# Antibody Fv mutants against a Peterkaempfera DUF1573 domain-containing protein

Target: MQGRGNAVKDVELSGVPEDTAHGHPAATVKITNHTDRSASYAVQVDFEDSSGKTVETTVTALRNLGPGQTATLLTFGEKPAAAPTTPKIAKAQRD

Starting Fv, numbered sequentially along each chain: VH: QVQLVQSGAEVKKPGSSVKVSCKVSGGFVRALEVNWVRQAPGQGLEWMGRIFLTNGMANYAQKFQGRVTITADESTSTAYMELSSLRSEDTAVYYCARPPPGLIPDIWGQGTMVTVSS VL: DIQMTQSPSSLSASVGDRVTITCQASQDVDDDVNWYQHKPGKAPNLLISDATKLQTGVPSRFSGSGSGTHFTFTISSLQPEDIATYYCQHNDIGLTATFGQGTKLEIK

Structure prediction before any mutation:
Amino acid sequence: MQGRGNAVKDVELSGVPEDTAHGHPAATVKITNHTDRSASYAVQVDFEDSSGKTVETTVTALRNLGPGQTATLLTFGEKPAAAPTTPKIAKAQRD
Amino acid sequence: QVQLVQSGAEVKKPGSSVKVSCKVSGGFVRALEVNWVRQAPGQGLEWMGRIFLTNGMANYAQKFQGRVTITADESTSTAYMELSSLRSEDTAVYYCARPPPGLIPDIWGQGTMVTVSS
Amino acid sequence: DIQMTQSPSSLSASVGDRVTITCQASQDVDDDVNWYQHKPGKAPNLLISDATKLQTGVPSRFSGSGSGTHFTFTISSLQPEDIATYYCQHNDIGLTATFGQGTKLEIK
């Protein structure tokens, strides 16, 4: 039955072209609803520097993703990064 | 530095609607989330809803579902909160706020007083 | 929506006193509870995030504890500048948030 739950396995991160990111940390957030009911999602992304230190955290969200459906969102850091960052899923929740 | 500047005070009659704006300056609009919080006189803080500016996705507190609409215009870096079917108990100061690092709102607009009276 | 029940609703204490405020969530919220200080005429000020994490620049006399459904906020030695209303808040990231009803703190 539906309730708030860990949704990390429903989420896949990938890169964003530089002409879209404009030097900011950025990630494409792909969400696939593997349940049999509509669900809303929230994903927290931590952007890490080369030493593994989090330099910025972002959140993106989506309402009413249908069962078996996939959506793609973009998330962006507020400050330009001096060096490349690596996005990591810090938290993903489904209602 | 990110700043949130809200539209001015409003006086409204019961049954009407109010739309408050929140202009965001000094930030990267694709990264912005704006939350709306109100405080009625003598009462506590009430979270109303939030919007992500990059995709227009809004979530609302159950209490306001059906009466509140939160929207954004990415090209002007402005979020809007519209509350309909106003009642006297909607008299409050309305704040916009946004969450920087840590995802908890800690940059706040100056507040917009909305007075609902006959 | 999750409800946050805060107690007491008001509190009067002397400088130097230990002050404790509690907050109970209507369901398990893990450690996703924040504490705000709100003074008249100013924006709310975040003191503690994720139940226990003291924010930069916040004096060490402020602390928080708890997880699950029961949360505690403490001022170890009350100072005159601590007159304010204090709120717990659950923030279900990216979805919804809920404030407690607040605790008005006054100094005798």

All structures were modelled, and all effects on binding were predicted from them rather than measured.

## Heavy-chain p.Met57Phe; light-chain p.Asp32Tyr and p.Ile93Glu

Heavy-chain Met57 (CDR-H2) lay against target Ala61, Leu62 and Arg63. Light-chain Asp32 (CDR-L1) formed a salt bridge with target Lys91, while Ile93 (CDR-L3) touched target Gln44 and Lys91. Carrying all three replacements, the binder was predicted to bind worse than the starting design. No reliable pose emerged; losing the aspartate's charge was one possible cause.

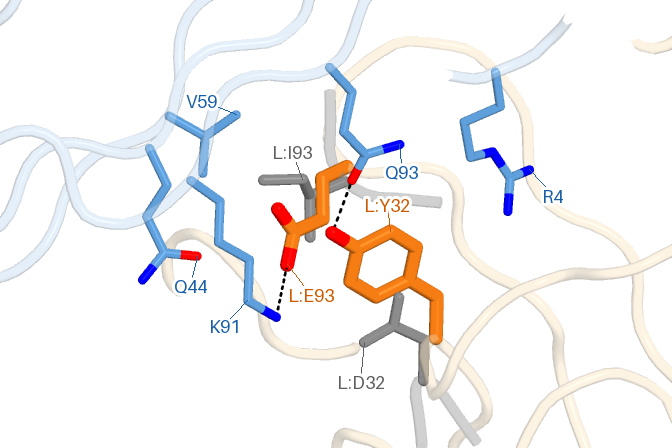
Light-chain p.Ile93Glu and p.Asp32Tyr near target Arg4, Gln44 and Lys91, with old side chains gray, new ones orange and target residues blue. Here and below, any dashes link polar atoms that lie close in one sampled model; a bond that most other predictions lack is treated as absent in the text.

## Heavy-chain p.Arg30Lys

Arg30 (CDR-H1) hydrogen-bonded to the target Thr20 backbone and rested on target Phe76. Versus the starting design, the lysine mutant was predicted to bind about equally well. It kept only the Phe76 contact, suggesting that the hydrogen bond contributed little.

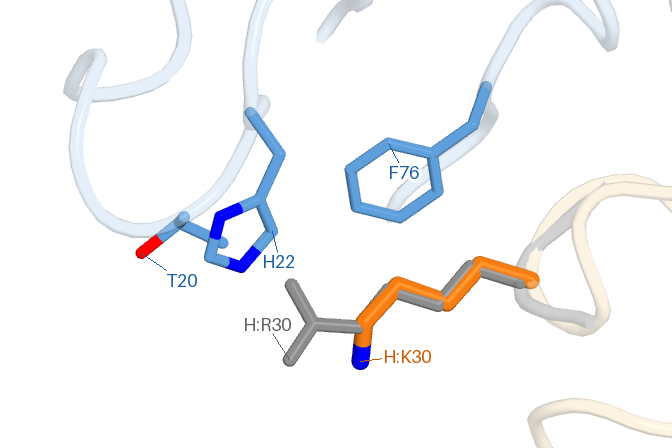
Heavy-chain p.Arg30Lys with target Thr20, His22 and Phe76.

## Heavy-chain p.Arg30Asp; light-chain p.Ile93His and p.Gly94Lys

Heavy-chain Arg30 met target Thr20 and Phe76. In light-chain CDR-L3, Ile93 met target Gln44 and Lys91, and Gly94 grazed target Ala42, Val59 and Ala61. From what the model said, these replacements likely diminished binding greatly. The pose was too uncertain to assign blame, although lysine may have been too large for the glycine's place.

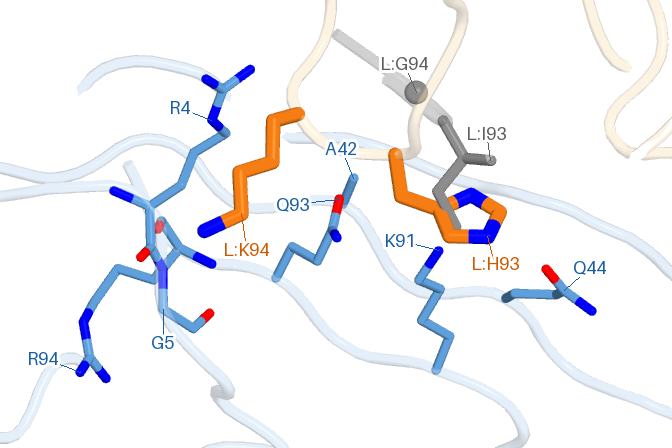
Light-chain p.Ile93His and p.Gly94Lys, laid onto the earlier pose, near target Ala42, Gln44 and Lys91.

## Heavy-chain p.Arg98Gly

Arg98 (CDR-H3) formed a salt bridge with target Glu78. The predicted verdict on glycine here was reduced binding. The mutant could not be placed with confidence, but since glycine cannot pair with a carboxylate, the salt bridge probably mattered.

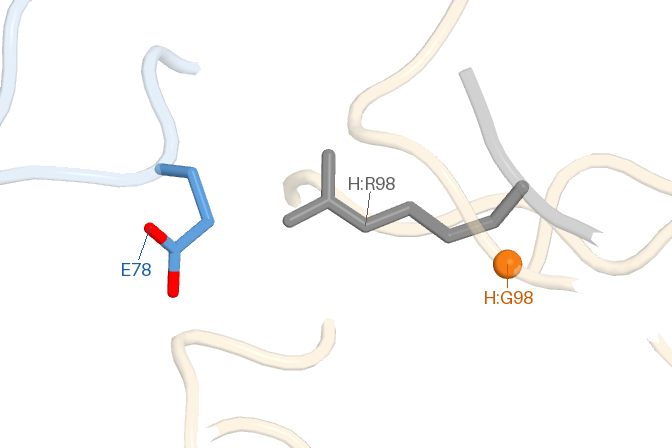
Heavy-chain p.Arg98Gly with target Glu78.

## Heavy-chain p.Met57Gln

Met57 covered target Ala61, Leu62 and Arg63. Introduced into the binder, glutamine gave a predicted affinity that was roughly conserved. It touched Leu62 and hydrogen-bonded to the Arg63 backbone, apparently trading nonpolar contact for a comparable polar one.

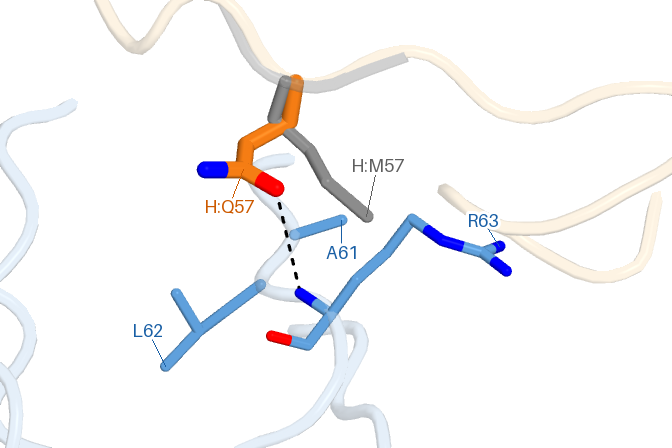
Heavy-chain p.Met57Gln with target Ala61, Leu62 and Arg63.

## Light-chain p.Leu95Phe

Leu95 (CDR-L3) had no lasting contact with the target. Carrying phenylalanine, the binder was predicted to bind better than the starting design, and this mutant became the best design so far.

The ring reached target Arg4, Ser40, Tyr41, Ala42 and Gln93. Light-chain Asp92 and the Ile93 backbone also gained hydrogen bonds to target Gln93. The broad, flat side chain seemed to cover a surface that leucine had left unused, steadying its loop.

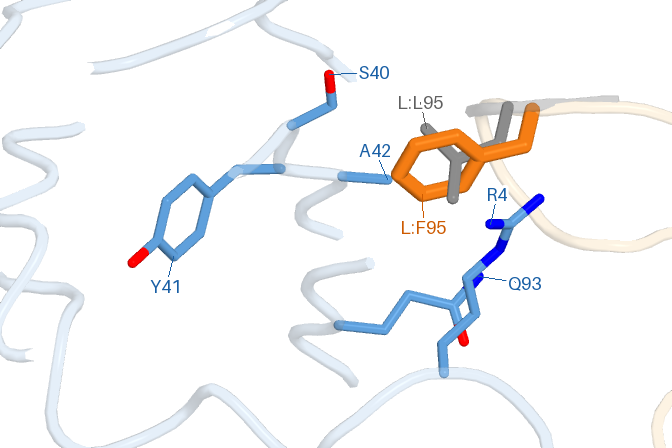
Light-chain p.Leu95Phe with target Arg4, Ser40, Tyr41, Ala42 and Gln93.

## Heavy-chain p.Arg30Pro and p.Phe52His

Arg30 touched target Phe76, and Phe52 (CDR-H2) lay across the target strand from Val59 to Ala61. Versus the best design so far, this pair was predicted to bind worse. Pro30 still met Phe76, but His52 only brushed the strand, perhaps being too small and polar. Heavy-chain contacts with target Glu56 and Glu78 were also lost.

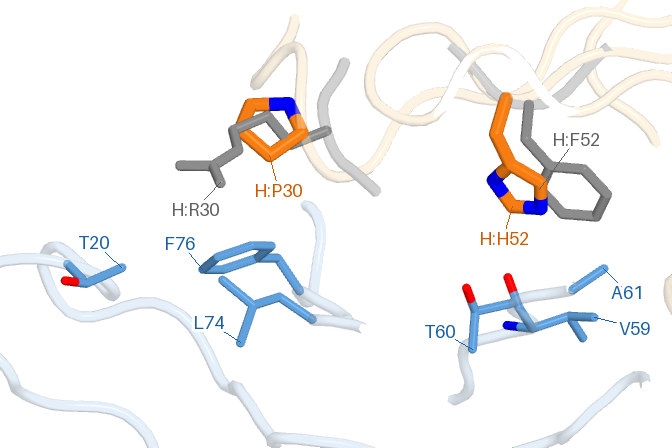
Heavy-chain p.Phe52His and p.Arg30Pro with target Val59, Ala61 and Phe76.

## Heavy-chain p.Phe28Tyr and p.Leu103Val

Phe28 (CDR-H1) contacted target His24, Phe76 and Glu78, while Leu103 (CDR-H3) contacted target Thr54 and Val55. According to the model, the pair likely enhanced binding, and both replacements were carried forward.

Tyr28 retained the aromatic contacts, Val103 additionally reached target Glu56, and light-chain Asp50 gained a salt bridge with target Lys91. The shorter valine may have let the loop settle closer, but neither replacement was tested alone.

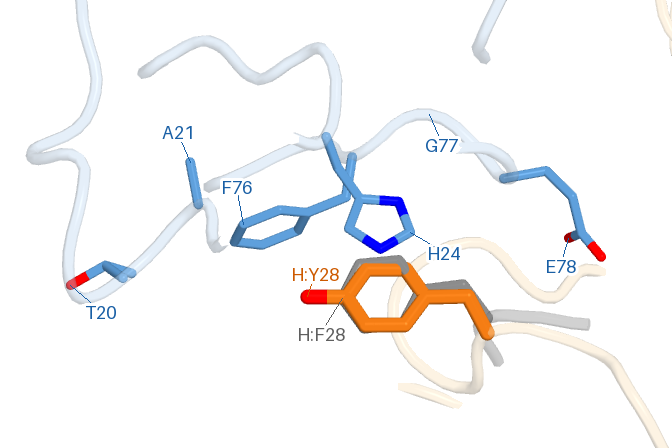
Heavy-chain p.Phe28Tyr with target His24, Phe76 and Glu78.

## Heavy-chain p.Ala31Asp and p.Leu32Met

In CDR-H1, Ala31 touched target Glu78, which Leu32 only skimmed. The computed verdict on the pair was essentially unchanged binding, so it was not kept. Asp31 hydrogen-bonded to target Thr75 and the Phe76 backbone, while Met32 found no stable partner. The cost of stripping water from a carboxylate may have offset the new bonds.

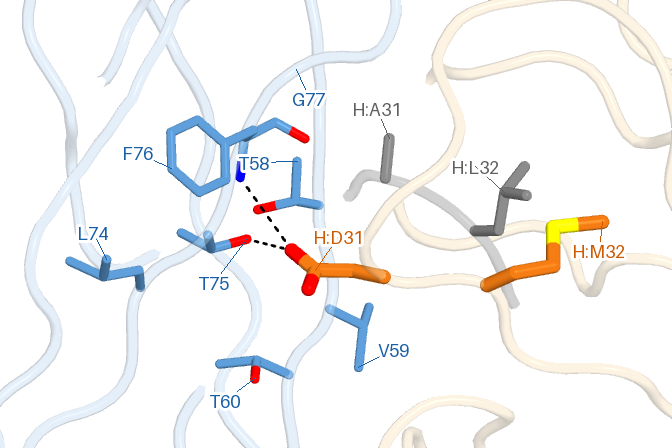
Heavy-chain p.Ala31Asp and p.Leu32Met with target Thr75, Phe76 and Gly77.

## Heavy-chain p.Ala58Ile and p.Arg98Pro; light-chain p.Asp31Thr

The backbone of heavy-chain Ala58 (CDR-H2) hydrogen-bonded to target Arg63. Heavy-chain Arg98 and light-chain Asp31 (CDR-L1) formed salt bridges with target Glu78 and Lys91, respectively. Introduced together, the replacements gave a predicted affinity that was severely compromised. Ile58 preserved the backbone bond, but Pro98 and Thr31 disengaged. The lost charge pairs were the likeliest cause, consistent with p.Arg98Gly.

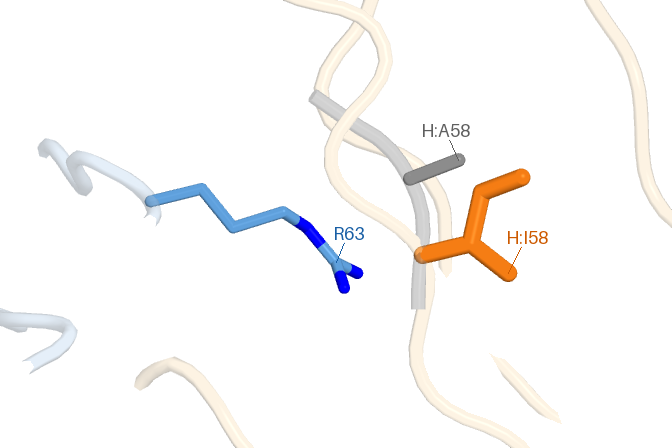
Heavy-chain p.Ala58Ile with target Arg63.

## Heavy-chain p.Tyr28Leu and p.Asn59Arg; light-chain p.Phe95His

Heavy-chain Tyr28 met target His24, Phe76 and Glu78, and Asn59 (CDR-H2) grazed target Arg63. Light-chain Phe95 occupied its patch around target Tyr41, now extending to target Asp95. Carrying these replacements, the binder was predicted to bind far worse than the best design so far.

Arg59 formed a salt bridge with Asp95, but Leu28 lost Glu78, His95 kept only a faint Asp95 contact, and the heavy-chain Ala58 backbone bond broke. One charge pair apparently could not make up for two large rings.

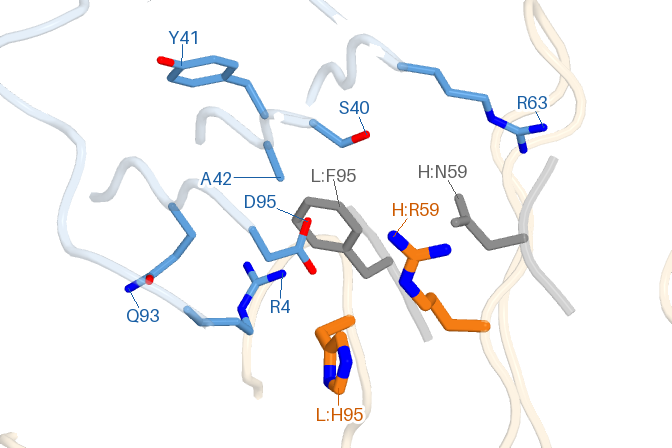
Light-chain p.Phe95His and heavy-chain p.Asn59Arg with target Tyr41, Arg63 and Asp95.

## Heavy-chain p.Gly27Asn and p.Pro101Ile

Gly27 (CDR-H1) brushed target Glu78, and Pro101 (CDR-H3) sat against target Thr57 and Val59. Versus the best design so far, the mutant was predicted to bind worse. Asn27 made no persistent contact, and Ile101 kept only Thr57. Replacing glycine or proline can reshape a loop, but the contacts did not settle the cause.

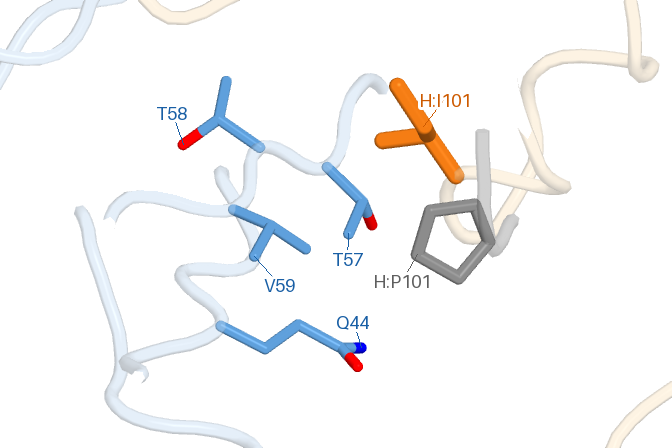
Heavy-chain p.Pro101Ile with target Thr57 and Val59.

## Heavy-chain p.Phe52His; light-chain p.Thr96Arg

Heavy-chain Phe52 covered target Val59 and Ala61, while light-chain Thr96 (CDR-L3) just reached target Arg4. From what the model said, the pair likely diminished binding. His52 exchanged its packing for a hydrogen bond to the Val59 backbone, and Arg96 only grazed target Asp95. The light-chain hydrogen bonds to target Gln93 disappeared, so either replacement could have contributed.

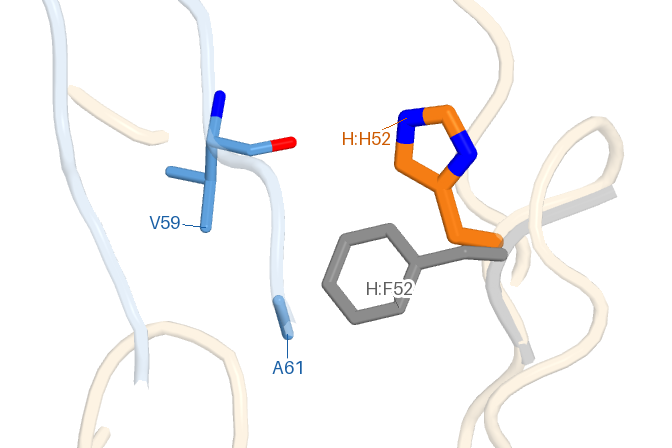
Heavy-chain p.Phe52His with target Val59 and Ala61.

## Heavy-chain p.Val103Asn and p.Ile104His; light-chain p.Phe95Val

In heavy-chain CDR-H3, Val103 touched target Thr54 through Glu56, and Ile104 touched Glu56. Light-chain Phe95 covered the patch around target Tyr41. The predicted verdict on this mutant was sharply reduced binding.

All three new residues made little or no contact, and light-chain bonds to target Lys91 and Gln93 were lost. Valine, like leucine and histidine, seemed unable to fill the phenylalanine's site, though the heavy-chain replacements may have shared the blame.

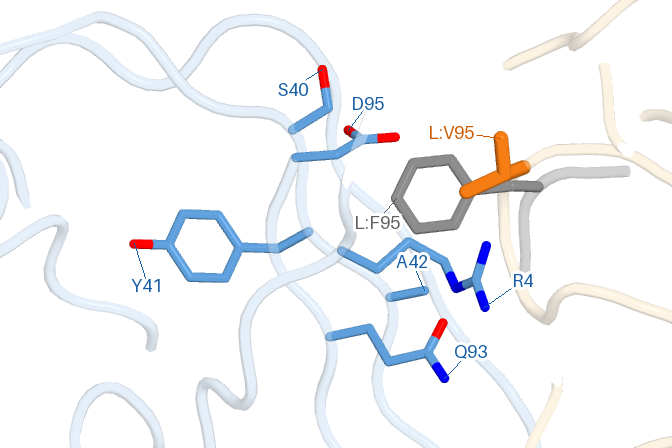
Light-chain p.Phe95Val with target Arg4, Tyr41, Ala42 and Gln93.

## Heavy-chain p.Phe52Arg and p.Ile104Val; light-chain p.Ile93Thr

Heavy-chain Phe52 met target Val59 and Ala61, and Ile104 met target Glu56. Light-chain Ile93 touched Val59 and bonded through its backbone to target Gln93. Introduced together, the replacements compromised the predicted affinity.

Thr93 preserved both interactions, and Arg52 engaged target Val59 and Thr60 but left Ala61. Val104 lost contact, and light-chain Asp31 and Asp50 lost their salt bridges to target Lys91. Those losses plausibly outweighed the arginine's new hydrogen bond to the Val59 backbone.

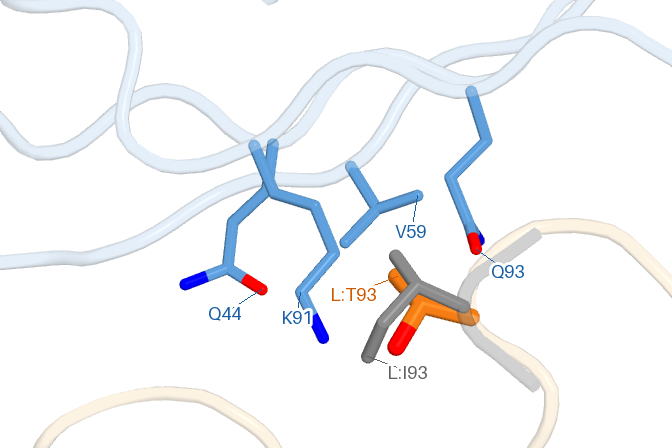
Light-chain p.Ile93Thr with target Val59, Lys91 and Gln93.

## Light-chain p.Gly94Pro

Gly94 lightly touched target Ala42, Val59 and Ala61. Carrying proline, the binder was predicted to bind far worse than the best design so far.

Proline pressed against all three residues, yet heavy-chain Phe52 lost Ala61, light-chain Asp50 lost its salt bridge to target Lys91, and light-chain Asp92 lost packing with target Arg4. As with the earlier lysine, the position may have needed glycine's small size or backbone freedom.

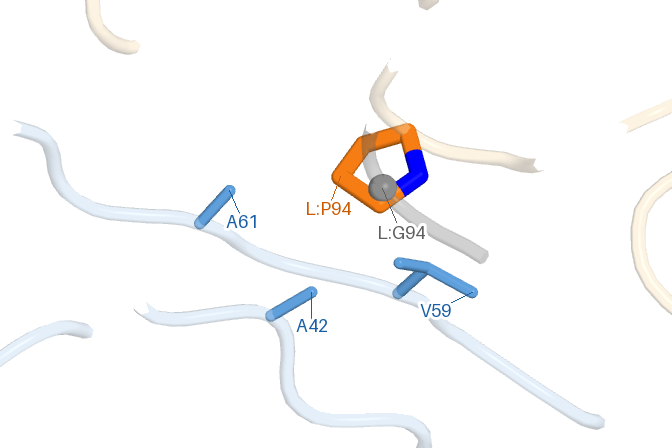
Light-chain p.Gly94Pro with target Ala42, Val59 and Ala61.

## Heavy-chain p.Thr54Ile, p.Pro101Leu and p.Gly102Lys

Thr54 (CDR-H2) had no consistent target contact. In CDR-H3, Pro101 met target Thr57 and Val59, and Gly102 skimmed Thr57. Versus the best design so far, this mutant was predicted to bind better, and all three replacements were kept.

Ile54 nestled against target Leu74 and Phe76, whereas Leu101 and Lys102 only brushed Thr57. Some heavy-chain contacts with target Val55 and Glu56 vanished, as did the light-chain Asp31 salt bridge. The new hydrophobic contact offered a plausible explanation, but no mutant isolated it.

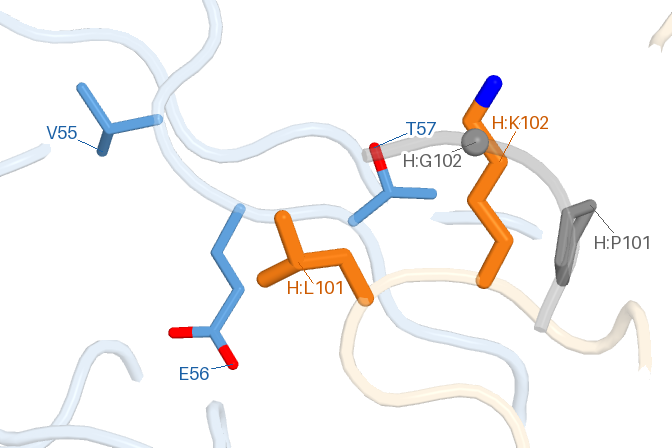
Heavy-chain p.Pro101Leu and p.Gly102Lys near target Val55, Glu56 and Thr57, with the old binder laid onto the new pose.

## Heavy-chain p.Arg30Lys

In the updated design, Arg30 bonded to the target Thr20 backbone and lay against target Phe76. From what the model said, lysine likely had little effect on binding, and arginine stayed. Lysine again kept only Phe76, while the light-chain Ile93 backbone regained its bond to target Gln93. The Thr20 bond once more appeared dispensable.

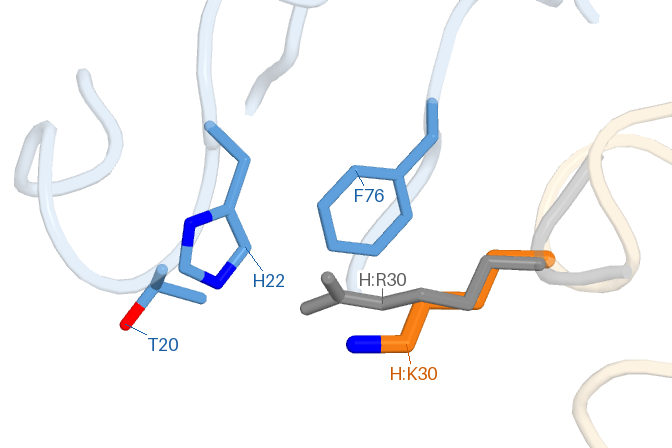
Heavy-chain p.Arg30Lys with target Thr20, His22 and Phe76.

## The best design and what the predictions favored

The best design combined light-chain p.Leu95Phe with heavy-chain p.Phe28Tyr, p.Thr54Ile, p.Pro101Leu, p.Gly102Lys and p.Leu103Val. It had a confidently modelled interface and was predicted to bind far better than the starting design.

Final Fv: VH: QVQLVQSGAEVKKPGSSVKVSCKVSGGYVRALEVNWVRQAPGQGLEWMGRIFLINGMANYAQKFQGRVTITADESTSTAYMELSSLRSEDTAVYYCARPPLKVIPDIWGQGTMVTVSS VL: DIQMTQSPSSLSASVGDRVTITCQASQDVDDDVNWYQHKPGKAPNLLISDATKLQTGVPSRFSGSGSGTHFTFTISSLQPEDIATYYCQHNDIGFTATFGQGTKLEIK

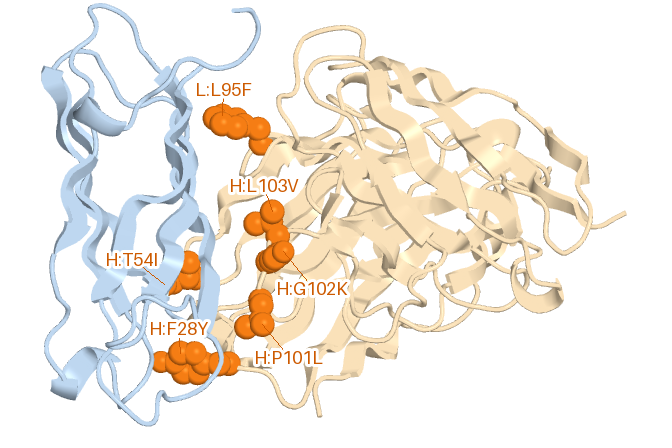
The final complex, with the target pale blue, the binder pale orange and side chains that differ from the start as orange spheres.

The predictions favored covering three target surfaces with aromatic or hydrophobic side chains. The best-supported choice was light-chain Phe95, on the patch spanning target Arg4, Ser40 to Ala42 and Gln93. Heavy-chain Tyr28 and Ile54 covered the area around target Phe76, and heavy-chain Phe52 covered target Val59 and Ala61, although the evidence for these came from combined replacements.

Complementary charges accompanied this packing: heavy-chain Arg98 paired with target Glu78, and light-chain Asp32 and Asp92 with target Lys91 and Arg4, respectively. Heavy-chain Asn55 and Ala58 added hydrogen bonds at target Ala61 and Arg63. Heavy-chain position 30 tolerated lysine, and position 57 tolerated glutamine.

The predictions argued against removing heavy-chain Arg98, replacing light-chain Gly94, or putting smaller or polar residues in place of light-chain Phe95 and, less certainly, polar ones in place of heavy-chain Phe52. New contacts brought no predicted gain when they displaced these anchors.